# Shaping a nanobody against the HTH OST-type domain of Tudor domain-containing protein 7

A protein surface that mixes polar and greasy groups poses an awkward problem. Covering the greasy parts is favorable, but each polar group buried along the way loses its water and needs a new partner. Our target, the HTH OST-type domain of Tudor domain-containing protein 7 from Bos taurus, spreads such a mixture over helices, strands and loops.

Target sequence: MPGDFKEKVAELLVKYSSGLWASALPKTFEDMYKVKLPEDALKNLDLLSDVCTVDYISGNPQKAILYAKL

The binder is a nanobody (VHH) of 126 residues, starting from this sequence: EVQLVESGGGVVQPGGSLRLSCAASGFTFNNYNMYWYRQAAGIERELIASIFPSGNTQYVDSVKGRFTISRDNSENTMYLQMNSLRAEDTGLYYCARRPPPNVANPYGPSPGEEYWGQGTLVTVSS

Predicted complex (target, then binder):
């Protein structure tokens, strides 16, 4: 369910202490949970900001790193 | 060679303030995630604050609102401003860098190694 994916993303990112490229999230998520990440999650990273920290390299939305919240 | 040198530790009364510095050399400081850890006697090192190349920050709840992490990329230096200090803040404070996520293989392990400084001692007592 789309509402469940945020909790799973938060859980996943705990395992990536140095961060995870947003571009790597779909495959990493699918590999871990055996379900696809909702398509809209990457199109609007603001949807994820309540469960992780999104860091844009030089303000470029195409170069985002995701970190678990502390 | 990579070097991280902490300074600014000392003895301070509860409610007091200290500013720690971490002078970095031997790597491209601007590209690294930088961290403060602390270690009290008999306890594992605890990550307390992170600062990313963008300047974005994270804190554990126990220090949020009291500690401020910052960096000056022109001086290759990271700081930790510690306010409203408590006895439980006593410990050895380390700065650390961690490798960034792998650019060439986004699914692979981060390249390079973590590196730690020697630590600076903070004692909060009456």
């Amino acid at each position: 369910m789309p509402g469940d994916f945020k909790e799973k993303v938060a859980e996943l990112l705990v395992k990536y202490s140095s961060g995870l490229w947003a571009s790597a999230l779909p495959k990493t998520f699918e590999d871990m949970y055996k379900v696809k990440l909702p398509e809209d999650a990457l199109k609007n990273l603001d949807l994820l900001s309540d469960v992780c920290t999104v860091d844009y390299i030089s303000g470029n939305p195409q170069k985002a790193i995701l970190y678990a919240k502390l | 060679e990579v070097q991280l040198v902490e300074s600014g530790g000392g003895v301070v009364q509860p409610g007091g303030s200290l500013r720690l510095s971490c002078a970095a050399s031997g790597f491209t400081f601007n590209n690294y995630n930088m961290y403060w850890y602390r270690q009290a006697a008999g306890i594992e090192r605890e990550l307390i604050a992170s600062i990313f190349p963008s300047g974005n920050t994270q804190y554990v709840d126990s220090v949020k609102g009291r500690f401020t992490i910052s960096r000056d990329n022109s001086e290759n230096t990271m700081y930790l401003q510690m306010n409203s200090l408590r006895a439980e803040d006593t410990g050895l404070y380390y700065c650390a860098r961690r490798p960034p996520p792998n650019v060439a293989n986004p699914y692979g392990p981060s390249p390079g190694e973590e590196y730690w400084g020697q630590g600076t001692l903070v004692t909060v007592s009456s």

Every verdict on binding here is a prediction drawn from a modeled interface, so structures and outcomes alike are computed rather than measured. Each trial ranks a variant against the working design, the best one so far. Residues are numbered sequentially along each chain, without an antibody numbering scheme. CDR1, CDR2 and CDR3 are the binder's variable loops.

## Y59I and Y107V

Would you expect Y59I with Y107V to make a better or a worse binder? Probably a worse one, the prediction says.

Two binder tyrosines, in CDR2 and CDR3 respectively, give up their rings and hydroxyls for smaller, branched hydrocarbons. Neither the starting design nor the variant can be placed reliably on the target, so contacts cannot explain the result.

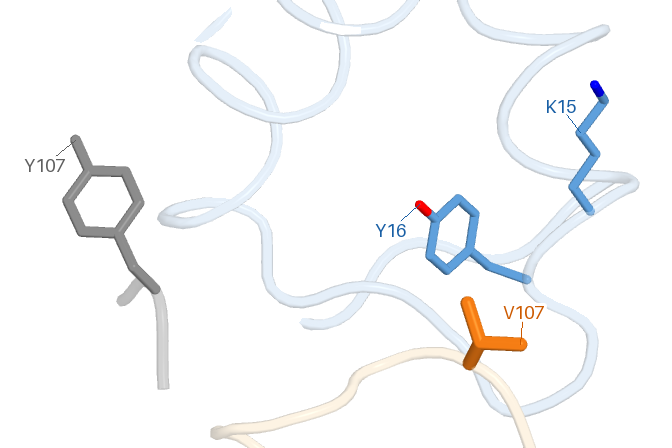
Y107V near target K15 and Y16, with the old binder laid onto the new pose, the old side chain gray, the new one orange and target residues blue. Throughout, dashed lines are the polar contacts of just the one model drawn; the text follows the consensus of the predictions, so the two can differ.

## G108Y

Is predicted binding lower or higher after G108Y? Neither; it is essentially the same.

Tyrosine adds bulk to CDR3 and removes some of glycine's backbone freedom. The binding pose is uncertain with either residue, and the working design keeps its glycine.

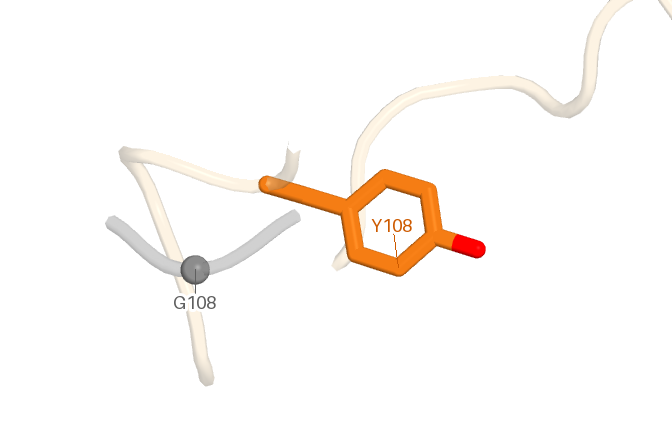
G108Y, with no target residue near enough to draw.

## Q58R

Which direction does binding move with Q58R? Probably downward, as modeled.

In CDR2, a neutral amide that can both donate and accept hydrogen bonds becomes a longer, positively charged donor. Without a dependable pose, we cannot tell which difference matters.

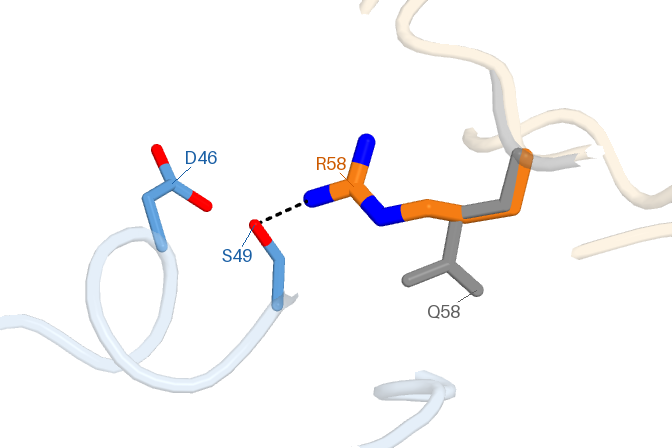
Q58R with target D46 and S49, the old binder overlaid on the new pose.

## Q58F

Does Q58F hurt binding? Yes, it probably lowers the predicted binding.

Phenylalanine puts a ring with no polar groups at the same CDR2 position. A hydrophobic ring pays off when it has a matching surface to cover, and the uncertain pose establishes none.

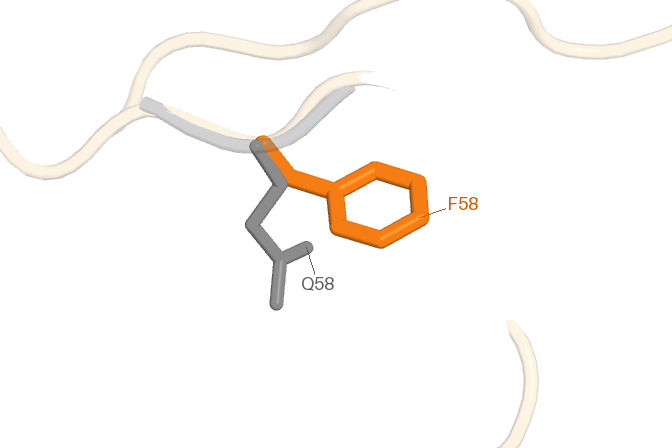
Q58F, the old binder overlaid on the new pose, with no target residue in drawing range.

## P101M

Is P101M a neutral change as far as binding goes? No, the prediction is that it is probably detrimental.

Proline restricts the backbone, while methionine is flexible. The change may loosen CDR3, though that is an inference from chemistry alone, since neither version has a settled pose.

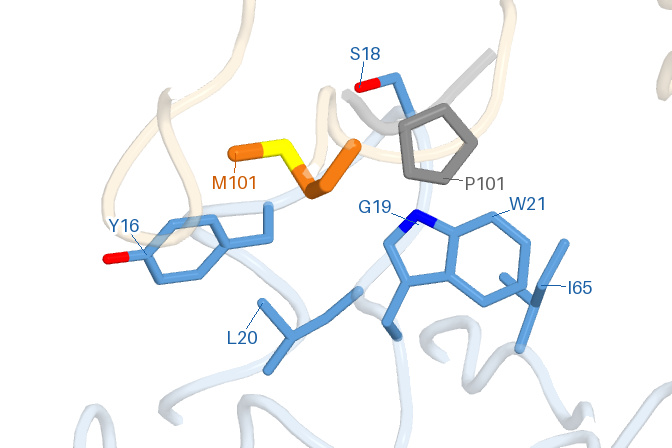
P101M among target Y16, S18, G19, L20, W21 and I65.

## Q58Y

Does Q58Y turn this into a better or a worse binder? Probably a worse one, as computed.

Tyrosine can form hydrogen bonds, but its hydroxyl sits at the end of a rigid ring, a different geometry from glutamine's amide. The placement of CDR2 is too doubtful to test that explanation.

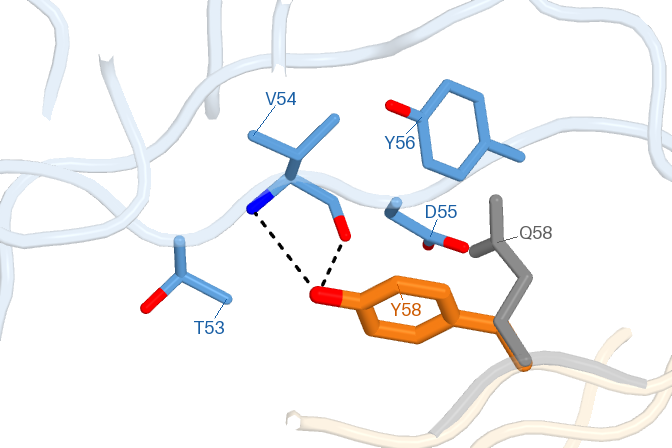
Q58Y with target T53, V54, D55 and Y56, the old binder superimposed on the new pose.

## Y107D

Is binding lower or higher after Y107D? Predicted binding is probably lower.

A large aromatic residue in CDR3 becomes a short, negatively charged one, which is costly to bury without a partner. No trustworthy contacts show whether that happens here.

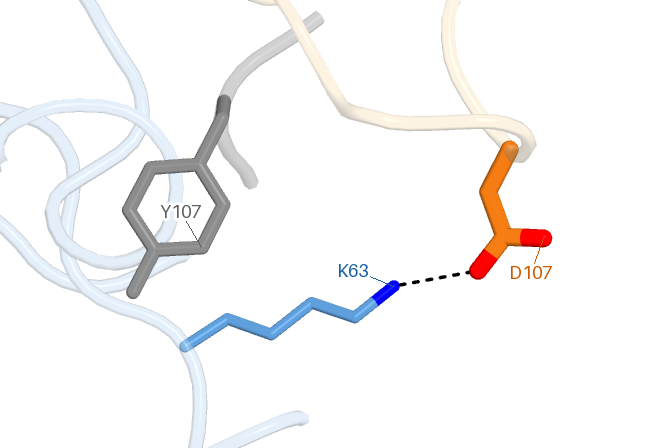
Y107D with target K63, the old binder superimposed on the new pose.

## R98S and P101S

Which way does binding move with R98S and P101S? Probably downward, according to the prediction.

CDR3 loses a positive charge and a backbone constraint, receiving two small polar residues instead. The pose stays unresolved, and this trial cannot separate the two effects.

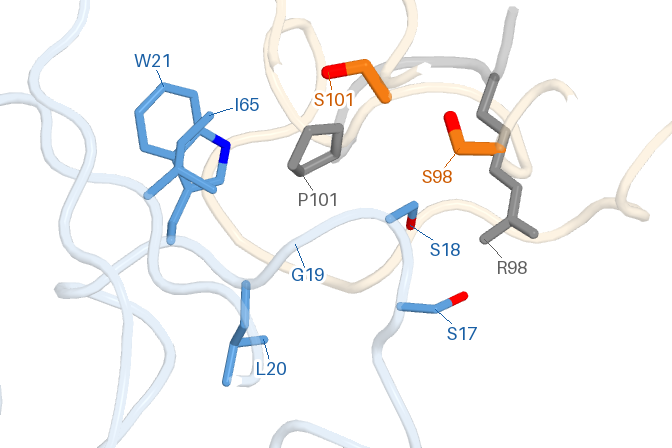
R98S and P101S beside target S17, S18, G19, L20, W21 and I65.

## V103L

Does V103L hurt the nanobody's binding? Yes, in the model it probably does.

Leucine is one carbon larger than valine and branches farther from the backbone. Even conservative changes alter shape, but there is no reliable structure to account for this one in CDR3.

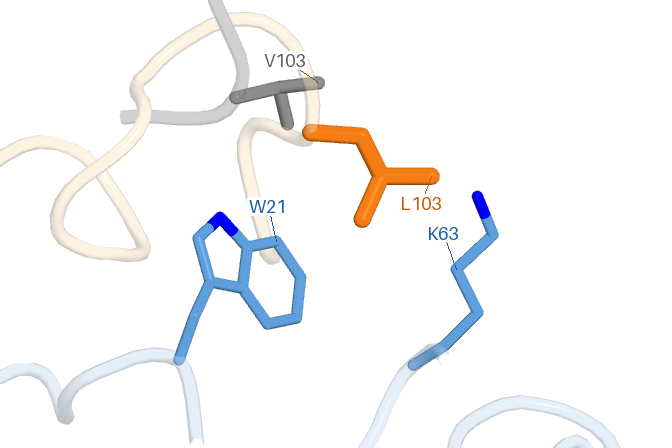
V103L near target W21 and K63.

## N33W and Y59W

Are N33W and Y59W neutral when made together? No, their predicted effect is probably harmful.

Tryptophans in CDR1 and CDR2 offer a lot of surface to bury, but they also demand room. With the binder's placement still doubtful, the cause remains open.

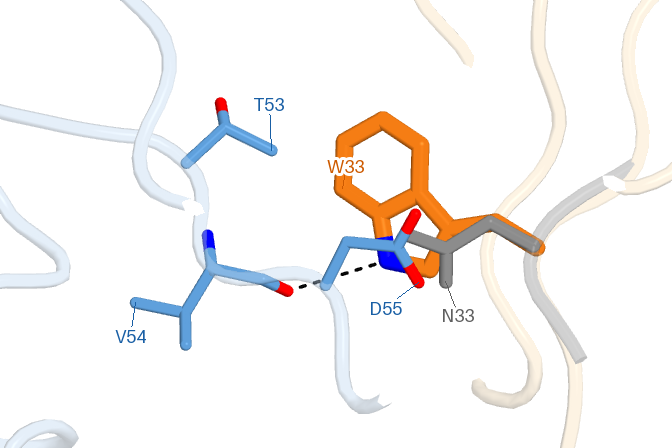
N33W with target T53, V54 and D55, the old binder laid onto the new pose.

## N105S

Would you judge the binder better or worse with N105S? It is computed to be probably worse.

This CDR3 position stays polar but trades an amide for a shorter hydroxyl side chain. Neither version gives contacts firm enough to explain the difference.

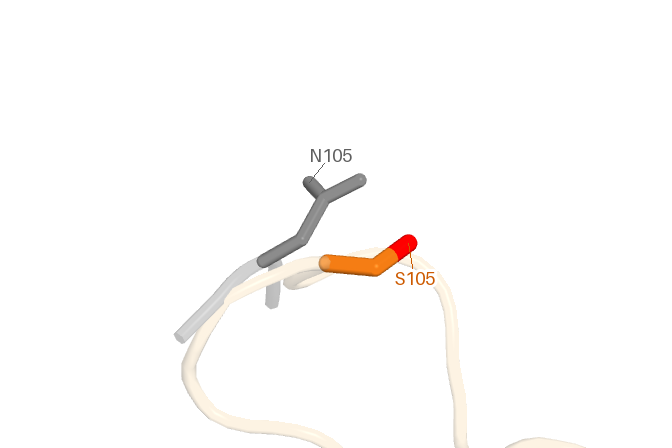
N105S, with no target residue close enough to show.

## S54I and R98T

Is binding lower or higher after S54I and R98T? Probably lower, as predicted.

CDR2 gains a branched hydrophobic residue while CDR3 loses a long, charged one. The pose is again uncertain, and neither change can be singled out. The starting sequence remains the working design.

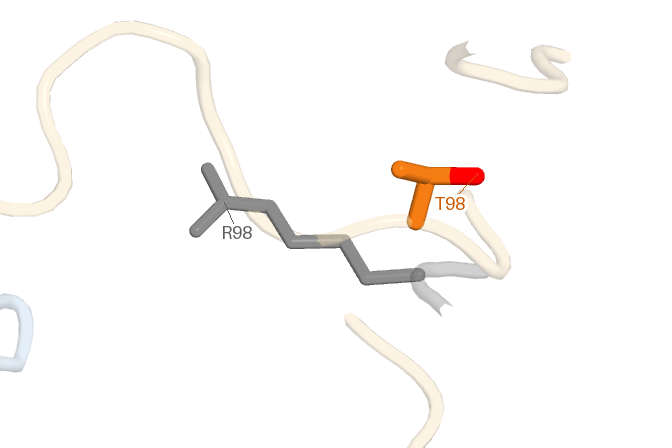
R98T, the old binder laid onto the new pose, with no target residue near enough to draw.

## S54Y and N102D

Which direction does binding move with S54Y and N102D? Upward, in the prediction.

The binder now has a pose we can read. In CDR2, Y54 lies against target D55, Y56 and I57, and its backbone forms a hydrogen bond to target D55. In CDR3, D102 only grazes target W21.

A broad ring plausibly covers this strand and the adjoining loop better than serine can. The contacts make the tyrosine a tempting explanation, but the aspartate could influence the shape of CDR3, and no variant separates them. Both enter the working design.

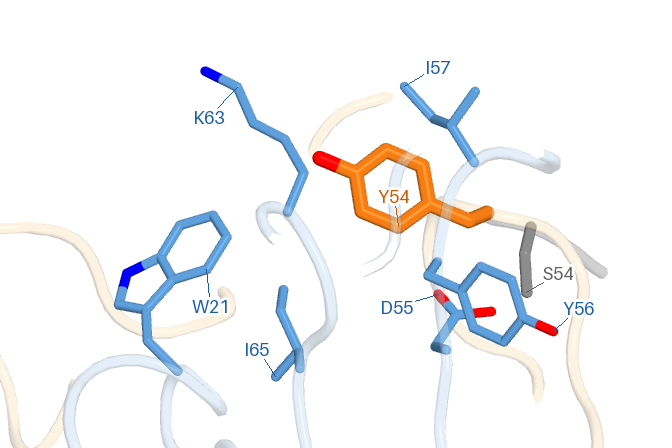
S54Y among target W21, D55, Y56, I57, K63 and I65.

## Y59R and P101L

Do Y59R and P101L hurt binding? Yes, they probably weaken it in the model.

Binder position 59 only brushes target L70, whether it holds tyrosine or arginine. Binder P101 rests against target G19, W21 and I65, with a hydrogen bond from its backbone to W21. Leucine keeps those neighbors and adds target L20, but loses the hydrogen bond.

Elsewhere, binder Y54 gains contact with target I65. Binder R98 shifts its hydrogen bond with target S17 to that residue's backbone and stops resting on target S18. Proline may hold the loop in a shape worth more than the added packing, although Y59R could also contribute. Neither change is kept.

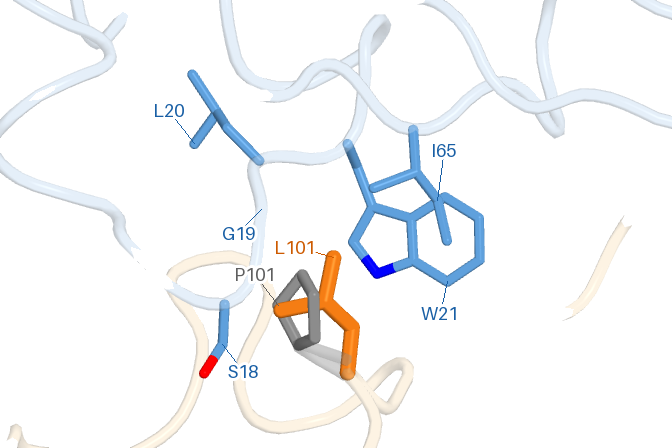
P101L beside target S18, G19, L20, W21 and I65.

## Q58H

Is Q58H neutral for binding? No, it is predicted to be strongly detrimental.

In the working design, Q58 forms hydrogen bonds to target T53 and the backbone of target A68, while fitting against target T53 and L70. With histidine, the binder no longer has a dependable pose.

Glutamine's flexible amide seems to have the reach and geometry to bridge these two parts of the target. That reading also fits the probable setbacks with arginine, phenylalanine and tyrosine. Q58 stays.

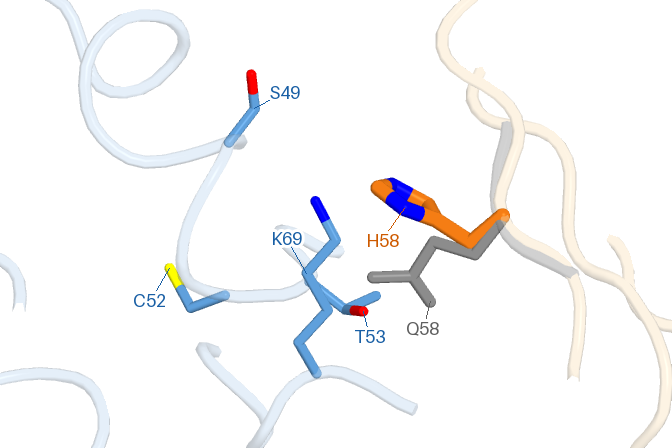
Q58H with target S49, C52, T53 and K69, the old binder overlaid on the new pose.

## P109Q

Does P109Q make a better or a worse binder? A better one, by prediction.

This CDR3 proline makes only glancing contact with target S18. Glutamine instead forms a hydrogen bond to the backbone of target K15 and lies against target Y16, while binder V60 loses its contact with target L70.

The likely benefit is a longer, polar side chain that reaches a backbone group at the end of a target helix. Freeing the binder's own backbone may help too. Q109 joins the working design.

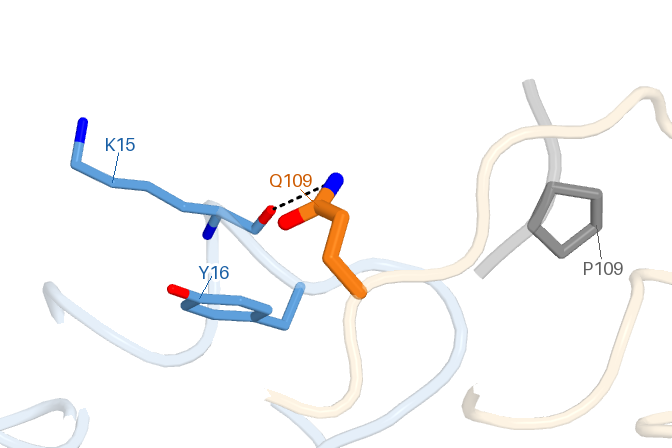
P109Q with target K15 and Y16, the old binder overlaid on the new pose.

## F52A and T57Y

Is binding lower or higher after F52A and T57Y? It is predicted to be far lower.

Both positions are in CDR2. Binder F52 sits against target T53, D55 and Y67, whereas binder T57 scarcely reaches target T53. After the changes, the pose becomes unreliable.

Alanine probably leaves a gap where the ring covered the target's strands, but the new tyrosine could also crowd the loop. The trial cannot apportion the loss, and both changes are dropped.

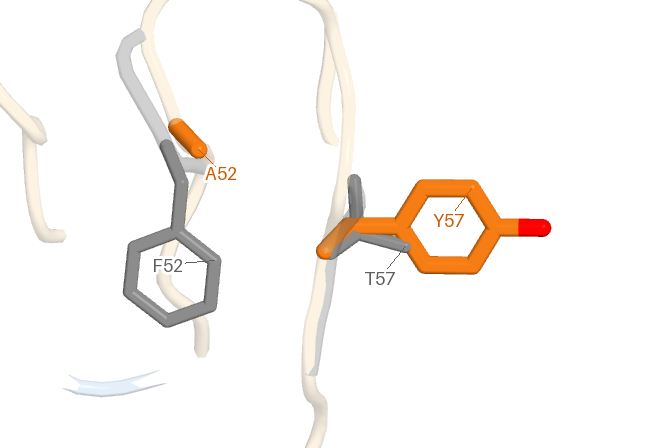
F52A and T57Y, the old binder superimposed on the new pose, with no target residue in drawing range.

## P53I and V103Q

Which way does binding move with P53I and V103Q? Modeled binding moves upward.

In CDR2, P53 lightly touches target D55, I65 and Y67, while its replacement, I53, forms a backbone hydrogen bond to target D55. Proline has no backbone NH, so isoleucine may help simply by supplying a donor. In CDR3, position 103 rests on target W21 as either valine or glutamine.

Other contacts shift as well. Binder V60 regains target L70, binder N33 and P99 lose hydrogen bonds to target S18, and N33 stops packing against target Y67. The net gain belongs to the pair, and both changes are carried forward.

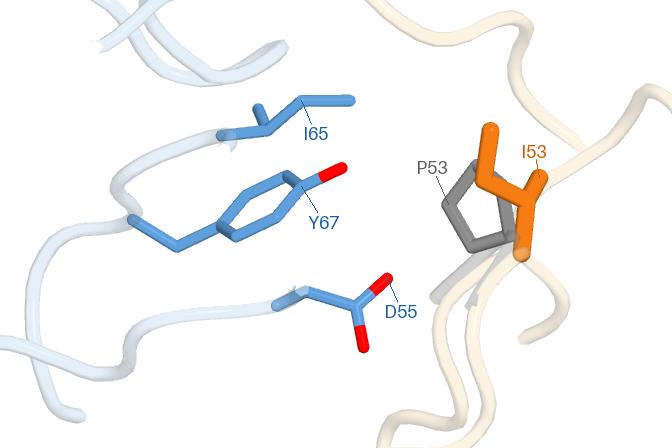
P53I near target D55, I65 and Y67.

## Y107D in the current working design

Does Y107D hurt binding in this setting? No, it is predicted to help slightly.

The CDR3 tyrosine leans on target K27, in a helix. Aspartate makes only faint contact with target Y16, K27 and T28. Attraction to the lysine is conceivable, but no salt bridge appears, and the contacts do not really explain the gain.

The same change is probably unfavorable in the starting design, which suggests that its value depends on the rest of the binder. D107 is kept.

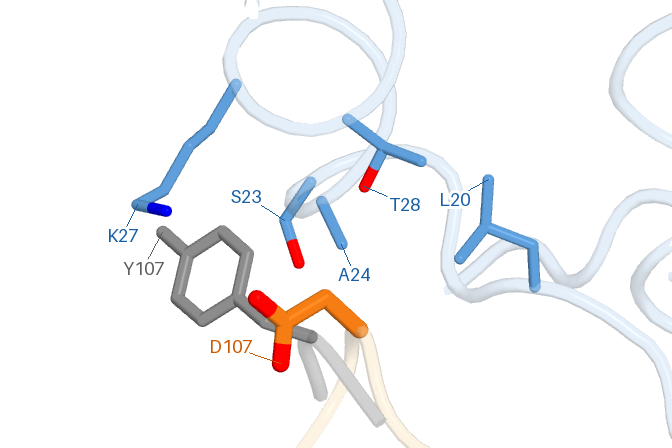
Y107D beside target L20, S23, A24, K27 and T28.

## What this target wants from a binder

The best design overall carries P53I, S54Y, N102D, V103Q, Y107D and P109Q. Its predicted binding is far better than that of the start, with moderate confidence in the modeled interface.

Final sequence: EVQLVESGGGVVQPGGSLRLSCAASGFTFNNYNMYWYRQAAGIERELIASIFIYGNTQYVDSVKGRFTISRDNSENTMYLQMNSLRAEDTGLYYCARRPPPDQANPDGQSPGEEYWGQGTLVTVSS

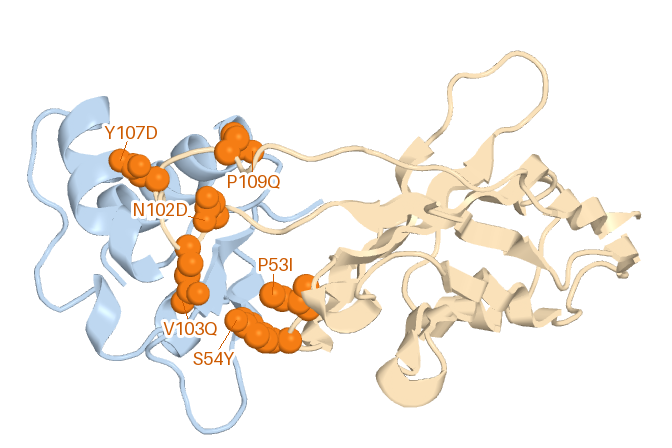
The whole final complex, with the target pale blue, the binder pale orange and side chains that differ from the start as orange spheres.

The predictions favor a CDR2 that surrounds target D55 with backbone hydrogen bonds, here from binder I53, Y54, G55 and N56. That argues for a free backbone NH at binder position 53. Aromatic rings at binder positions 52 and 54 cover the neighboring strand surface, and glutamine at 58 bridges target T53 and A68. Nearby, binder N33 forms a hydrogen bond to target Y67, and the hydrophobic framework residues L47 and V60 meet target L70.

In CDR3, the predictions favor proline at 101 against the target loop around W21, and glutamine at 109. In the final model, binder Q109 still lies against target Y16, although its hydrogen bond to target K15 is absent. Binder R98 forms a hydrogen bond to target S18, while binder Q103 and P106 rest on target W21 and A24 respectively. The preference for aspartate at binder position 107 is slight and depends on context.

The predictions argue most strongly against histidine in place of binder Q58 and against F52A combined with T57Y. More tentatively, they disfavor every other replacement tried at binder Q58 or P101, and both pairs that remove R98. Added hydrophobic bulk is no dependable route to better predicted binding here: the favored design combines well-placed rings with hydrogen bonds to the target's polar groups.